How do you grip a surface that is both greasy and charged? The site on this target, a transcriptional regulator, is mostly helical and sets exposed leucine, methionine and proline side chains among arginines and histidines. A binder that covers the nonpolar groups also pushes water away from their polar neighbors, which then need new partners.

The binder here was a nanobody, with residues numbered sequentially along each chain. All structures were computed, and every verdict on binding came from a prediction about the interface, not a measurement.

Target: MPEAPPPAPTGDELLKVLSALGNPHRMRIVAALMESRNYVSALARLIGMGRPLLHMHLQRLEAAGLVAGTLEVAEDGKTVKYFDVTPFFYELTPRVVAQAAATITDTTETDRTAGRSAKEEAK

Starting nanobody: QLQLVESGGGLVQAGGSLRLSCTASGSLDFAGWFRQGPGKEREFVASIDFSGGSAYYVDSVKGRFTISRDNAKNTLYLQMNSLKSEDTAVYYCAAEFLSSPRGDFHWGKGTRVTVSS

Backbone model:
Amino acid sequence: MPEAPPPAPTGDELLKVLSALGNPHRMRIVAALMESRNYVSALARLIGMGRPLLHMHLQRLEAAGLVAGTLEVAEDGKTVKYFDVTPFFYELTPRVVAQAAATITDTTETDRTAGRSAKEEAK
Amino acid sequence: QLQLVESGGGLVQAGGSLRLSCTASGSLDFAGWFRQGPGKEREFVASIDFSGGSAYYVDSVKGRFTISRDNAKNTLYLQMNSLKSEDTAVYYCAAEFLSSPRGDFHWGKGTRVTVSS
Repeated sequence: MPEAPPPAPTGDELLKVLSALGNPHRMRIVAALMESRNYVSALARLIGMGRPLLHMHLQRLEAAGLVAGTLEVAEDGKTVKYFDVTPFFYELTPRVVAQAAATITDTTETDRTAGRSAKEEAK
Repeated sequence: QLQLVESGGGLVQAGGSLRLSCTASGSLDFAGWFRQGPGKEREFVASIDFSGGSAYYVDSVKGRFTISRDNAKNTLYLQMNSLKSEDTAVYYCAAEFLSSPRGDFHWGKGTRVTVSS
């Protein structure tokens, strides 16, 4: 018997993941964390990004479930938040996308499209 | 062309409340509030995913601050309650626009919040 495929993501989950990964800075952050888990200031120095912007990117990746932060006590007794990649796996095919689309509950795109549709479509 | 404009800052007594707004020139995807106190580095305060509404906070403001958004108005809010003198700062919004080139966060010019005892 063929093995069952992994569970397909919901449309809301897939949108969040694709939006988080659809950015070159966030792709590079994931790549850096694949080499070694890290805390924000060290990661900022490693990739050459200011800490405030990096923190925003990490929040976005964490919101999508692509990285996770854990609090650890360093040898000097201070608490440090380390980020690491999650073991995420997404198979992207037309079938997966079509099935995910049927489960979308996010109304943001629909509301904007309804409010702007006549203007944009007329052009 | 892409612009973020903060408003709502001012002088408020400790224990008081203030609501900040950040109005964007277009639809937002992910946004947050940062602040810079006197002589300090800019620090993260709160962020929100505009599609799902998931919010994240720095520990020092949890339970006191609430970030929210209004997708129809392209607006980000920060409700600040139980304000303390340590909350005195210039508050900045930062966001990714749905329509912008990837990799660009945009910053507002900031709005000043002063908490007096």

In the starting model, the nanobody's F30, F34, F44, Y56 and F105 lay along the target helix running from P52 to A63. Its D29 formed a salt bridge with target R60, and its E96 paired with target R26 and R60.

## R102L

R102L, in the nanobody's CDR3 loop, left computed binding about the same. The arginine had hydrogen-bonded to the backbone of target G22, while leucine only grazed target N23 and P24. That bond seemed dispensable here, and the starting design stayed.

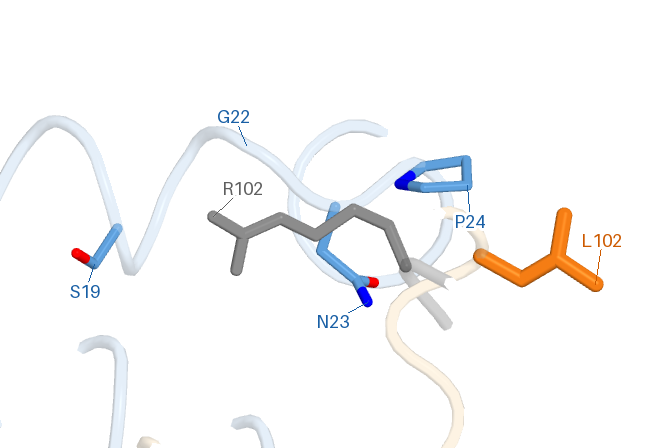
R102L near target G22, N23 and P24, with the old side chain in gray, the new one in orange and target residues in blue. The close-ups each come from a single predicted structure, whose polar contacts are dashed; the description keeps to bonds found in a majority of the models.

## A31S/D49T

The pair A31S/D49T was predicted to impair binding. Binder A31 had only brushed target M56, as binder D49 had target K16. The variant could not be placed reliably, and those faint contacts do not explain the loss.

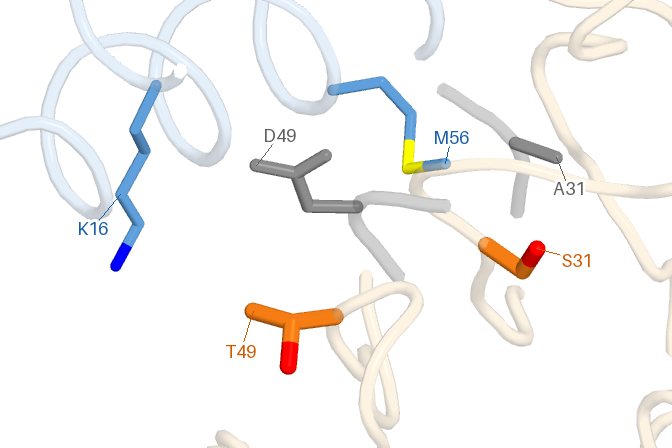
A31S/D49T with target K16 and M56.

## F105L

With F105L, at the end of CDR3, predicted binding hardly moved. Leucine kept the ring's contacts with target L53 and M56 but, in a shifted pose, lost target H57. A smaller hydrophobic side chain apparently sufficed, though it was not kept.

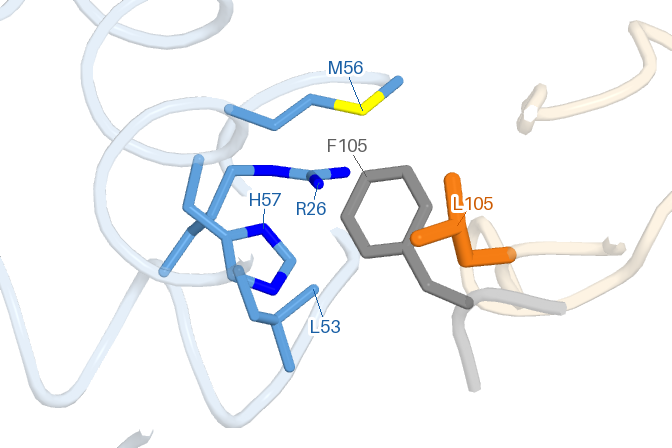
F105L beside target L53, M56 and H57.

## R102L/F105Y

R102L/F105Y made little difference to computed binding. The pose shifted and leucine gave up the bond to target G22, but tyrosine covered target L53, M56 and H57 as phenylalanine had. The patch seemed able to accommodate an extra hydroxyl.

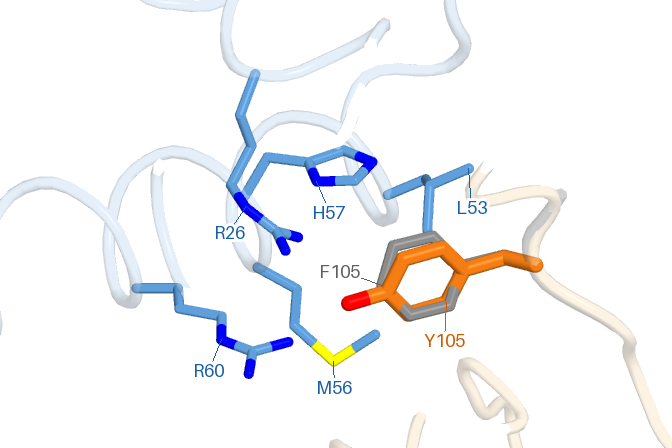
F105Y with target L53, M56 and H57, the old binder laid onto the new pose.

## S27G

Predicted binding held steady after S27G in CDR1. Serine had hydrogen-bonded to R112 in the target's tail, and glycine made no lasting contact, suggesting that this link contributed little.

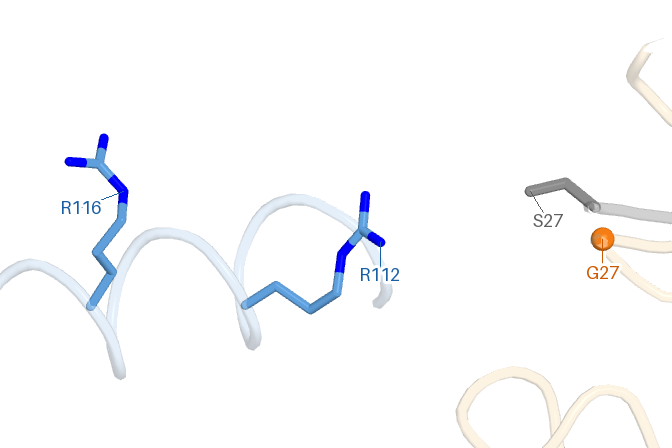
S27G with target R112 and R116.

## E96H/F105A

Computed binding went down with E96H/F105A, and no dependable pose emerged. The swaps removed both the carboxylate that had engaged target N23, R26 and R60 and the ring that had covered target L53, M56 and H57. Either loss could have been responsible.

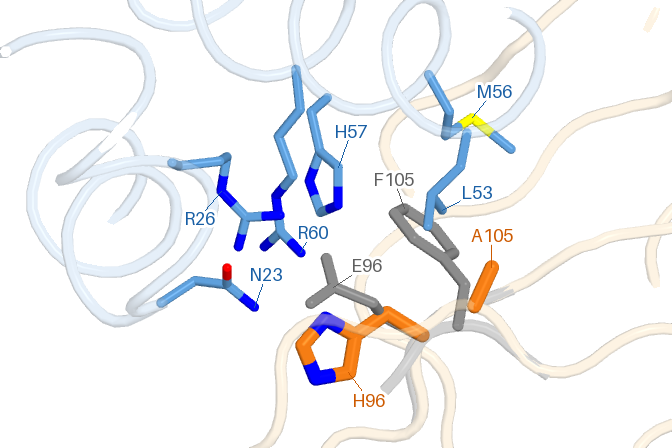
E96H/F105A laid onto the earlier pose, with target R26, L53, M56 and R60.

## S27F/Y56I

S27F/Y56I was predicted to destabilize the complex. Binder Y56, just past CDR2, had rested against target Q59 and A63, and binder S27 against target R112. Isoleucine may have been a poor substitute for a flat ring, but two swaps and an uncertain pose left the cause open.

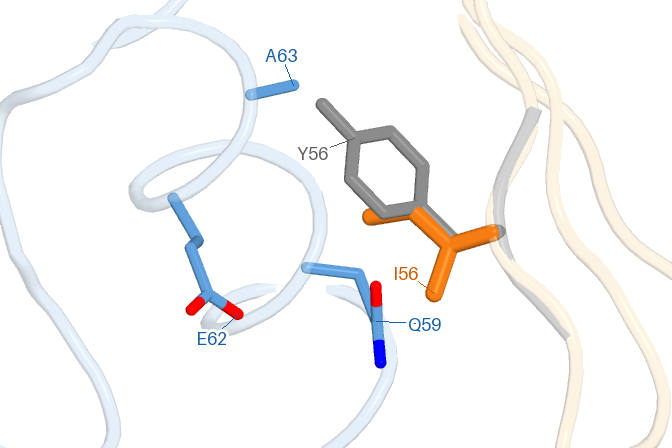
Y56I laid onto the earlier pose, near target Q59, E62 and A63.

## F30E/L98Y

Computed binding went up with F30E/L98Y, which became the best design so far. In CDR1, F30 had lain against target M56, Q59 and R60, whereas glutamate formed salt bridges with target R26 and R60. In CDR3, L98 had skimmed target E109, and tyrosine found no steady partner.

As the pose shifted, binder F34 reached target L53 and binder S47 met target M56, while binder D29 and E96 lost their bridges to target R60 and R26, respectively. An acid placed between two arginines is a plausible source of the gain, although neither swap was tested alone.

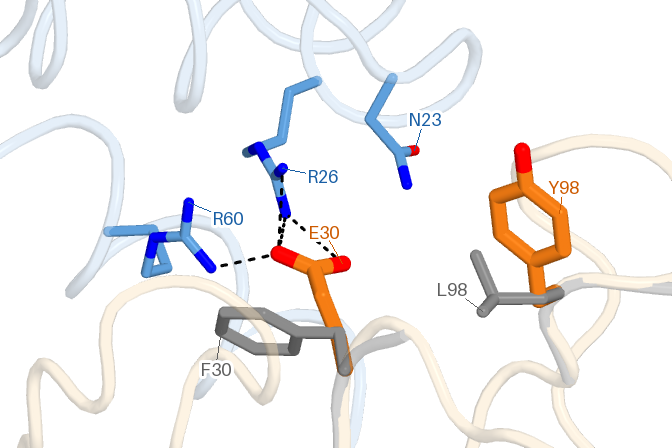
F30E/L98Y with target N23, R26 and R60, the old binder laid onto the new pose.

## Y56K/G103E

Predicted binding was far weaker for Y56K/G103E, which had no trustworthy pose. Binder Y56 had leaned on target R60 and A63, and the backbone of binder G103 had bonded to target H25. Lysine may have been repelled by the arginine, or replacing the flexible glycine may have strained CDR3.

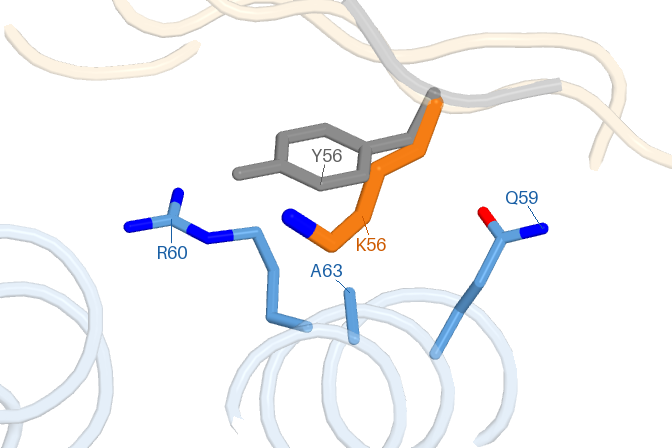
Y56K laid onto the earlier pose, beside target Q59, R60 and A63.

## D49T/Y56F

D49T/Y56F lowered computed binding. Phenylalanine kept the tyrosine's contact with target A63 but not with target R60, and threonine, like the aspartate before it, only grazed that arginine. Removing a hydroxyl and a negative charge probably made its surroundings less favorable.

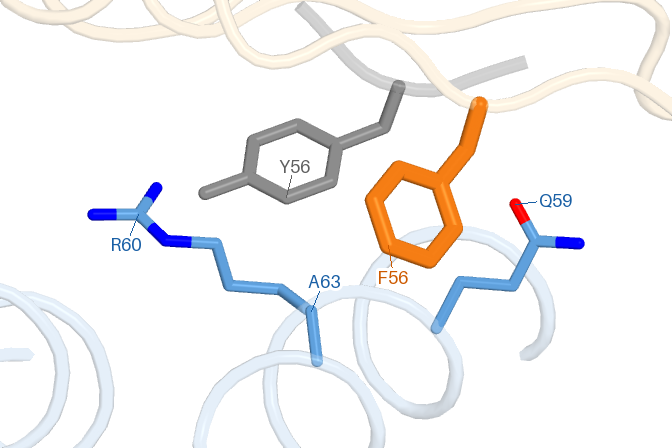
Y56F with target Q59, R60 and A63.

## E30D/R102L

E30D/R102L was predicted to impair binding severely. The shorter aspartate still bridged target R26 and R60, while leucine stayed against target P24 but lost the arginine's bond to target G22. The pose shifted, perhaps to let the shorter acid reach, but the contacts do not account for so large a drop.

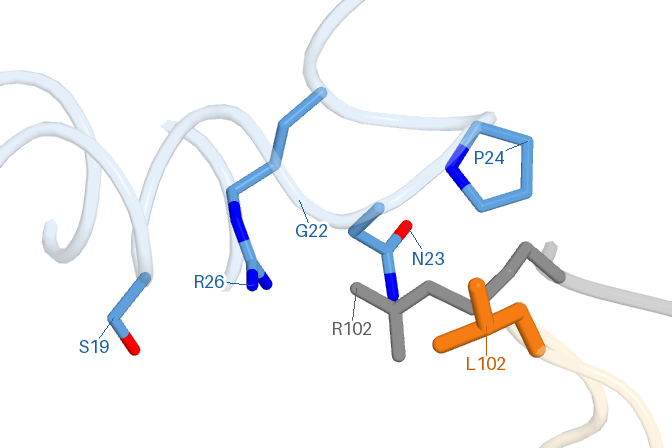
R102L with target G22, P24 and R26.

## R102I/G103L

Computed binding fell sharply with R102I/G103L. The old pair had held target G22, P24 and H25, and neither replacement made a lasting contact. Two bulky hydrophobic residues apparently kept this stretch of CDR3 from settling against the target.

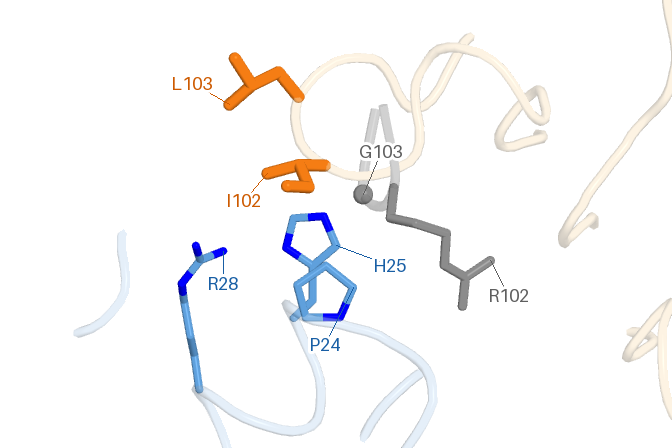
R102I/G103L near target P24, H25 and R28, the old binder laid onto the new pose.

## D29R

D29R, in CDR1, was predicted to improve binding greatly, and it joined F30E/L98Y in the best design so far. Neither the aspartate nor the arginine touched the target consistently, so the effect appeared indirect.

The contacts changed in CDR3 instead. The backbone of binder G103 bonded to target N23, binder D104 bonded to target H25, and binder F105 regained target H57. Binder R102 gave up its hold on target G22 and P24, along with its close approach to the like-charged target R26. The contacts do not reveal how the swap caused this rearrangement.

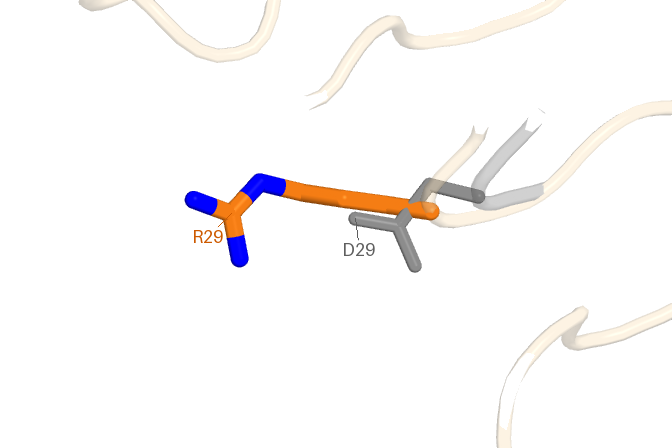
D29R, with no target residue close enough to be drawn.

## G52A/Y56R

With G52A/Y56R, predicted binding was much weaker. Binder position 52, in CDR2, had no steady contact before or after. The nanobody docked differently, with its R56 against target G50, away from the tyrosine's seat on target R60 and A63. As with lysine, charge repulsion was a possible cause.

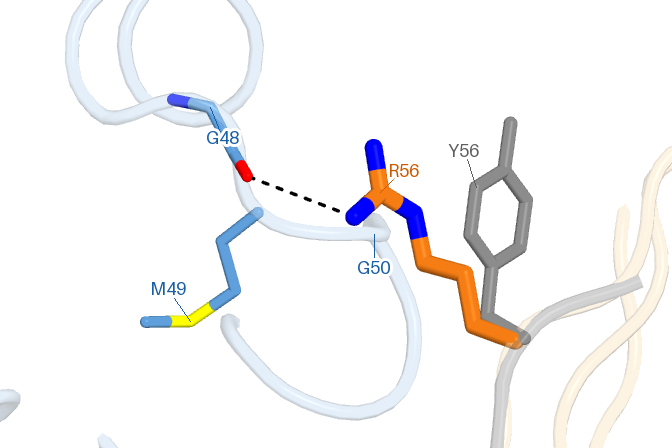
Y56R with target G48, M49 and G50, the old binder laid onto the new pose.

## R102L with R29 in place

Tried on the best design so far, R102L sent computed binding down. Arginine had only brushed target P24 and H25. Leucine settled onto that proline, but binder E96 and G103 lost their bonds to target N23, and binder D104 its bond to target H25. A once-neutral swap had become costly, probably because it disturbed the rearranged loop.

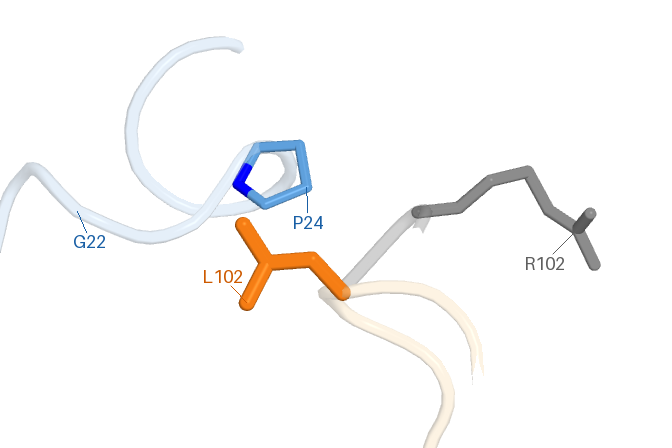
R102L beside target G22 and P24.

## F105N

F105N was predicted to destabilize the complex badly. Phenylalanine had covered target L53, M56 and H57, whereas asparagine, in a different pose, merely skimmed target G50, R51 and P52. Given the earlier tolerance of leucine and tyrosine, this position seemed to need nonpolar bulk.

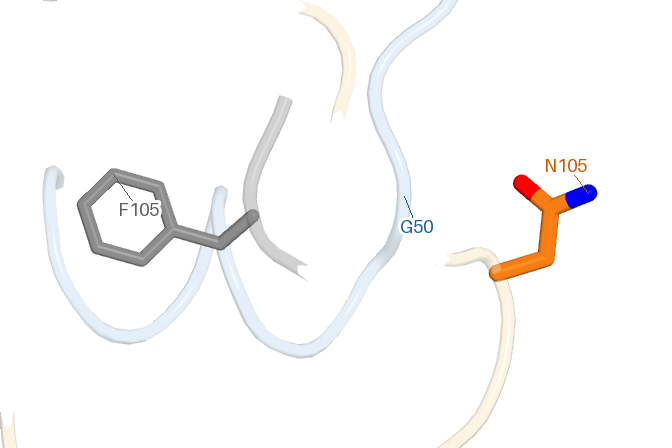
F105N near target G50, the old binder laid onto the new pose.

## D104Y

Predicted binding weakened with D104Y. Tyrosine lost the aspartate's hydrogen bond to target H25 and found no replacement. Binder R102 and G103 returned to their older contacts, and the bonds from binder E96 and G103 to target N23 disappeared.

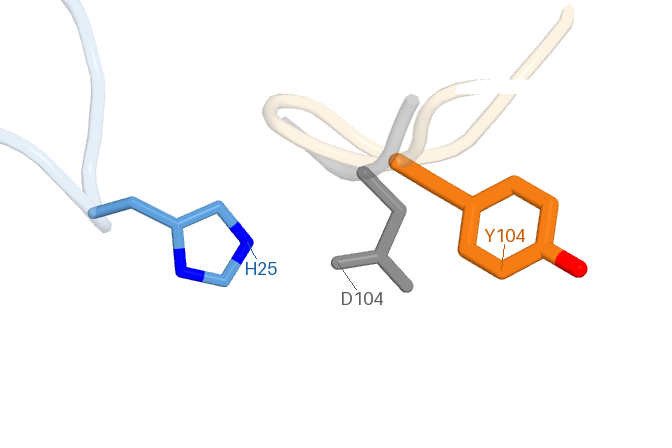
D104Y with target H25.

## D104G

D104G drove computed binding steeply down. The bond to target H25 vanished again, binder G103 released target N23, and binder F105 slipped off target H57. Since both a large and a tiny replacement fared worse, the aspartate's hydrogen bond probably helped position the loop.

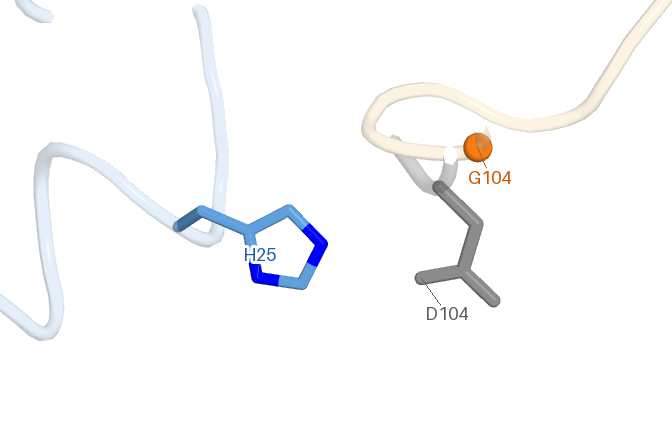
D104G with target H25.

## G103R

The swap G103R was predicted to impair binding. Arginine bonded to the backbone of target G22 and lay against target P24, but its own backbone bond moved from target N23 to H25, and binder F105 lost target H57. The new contacts apparently did not make up for the altered loop placement.

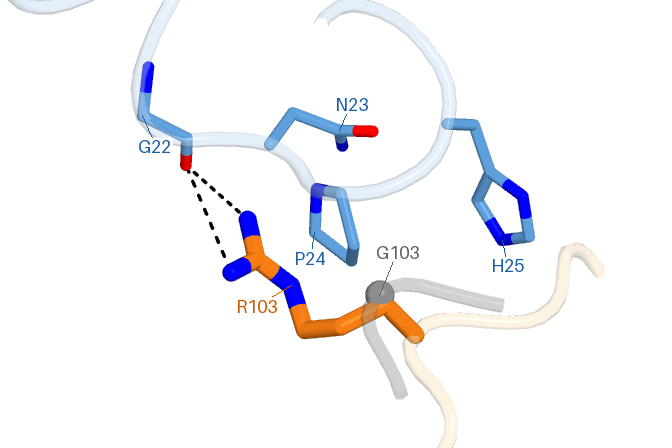
G103R with target G22, N23, P24 and H25.

## What the predictions favor

The best design overall carried D29R/F30E/L98Y. Its interface was modelled with confidence, and its predicted binding was far stronger than the starting nanobody's.

Final nanobody: QLQLVESGGGLVQAGGSLRLSCTASGSLREAGWFRQGPGKEREFVASIDFSGGSAYYVDSVKGRFTISRDNAKNTLYLQMNSLKSEDTAVYYCAAEFYSSPRGDFHWGKGTRVTVSS

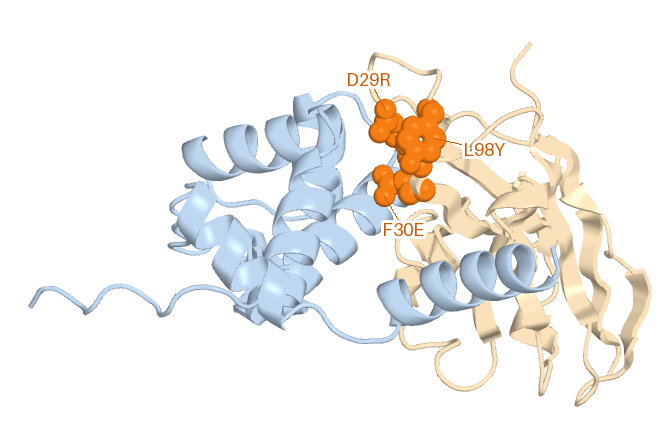
The final complex, with the target in pale blue, the binder in pale orange and the D29R/F30E/L98Y side chains as orange spheres.

The predictions favor a hydrophobic center with matched polar partners around it. Binder F34, F44 and F105 cover the helix around target M56, and position 105 needs a sizeable, largely nonpolar side chain. Beside them, the preferred arrangement has binder E30 pairing with target R26 and R60, and binder Y56 resting on target R60 and A63, although swaps at these two positions always came with another.

In CDR3, the models favor glycine at 103 and aspartate at 104, bonded to target N23 and H25. They also favor arginine at binder position 29 and, alongside it, at 102, apparently for indirect reasons, so an arginine-rich target does not rule out positive charge on the binder. They argue against a small polar residue at binder position 105, bulk at 103, loss of the acid at 104 and, more tentatively, positive charge at 56.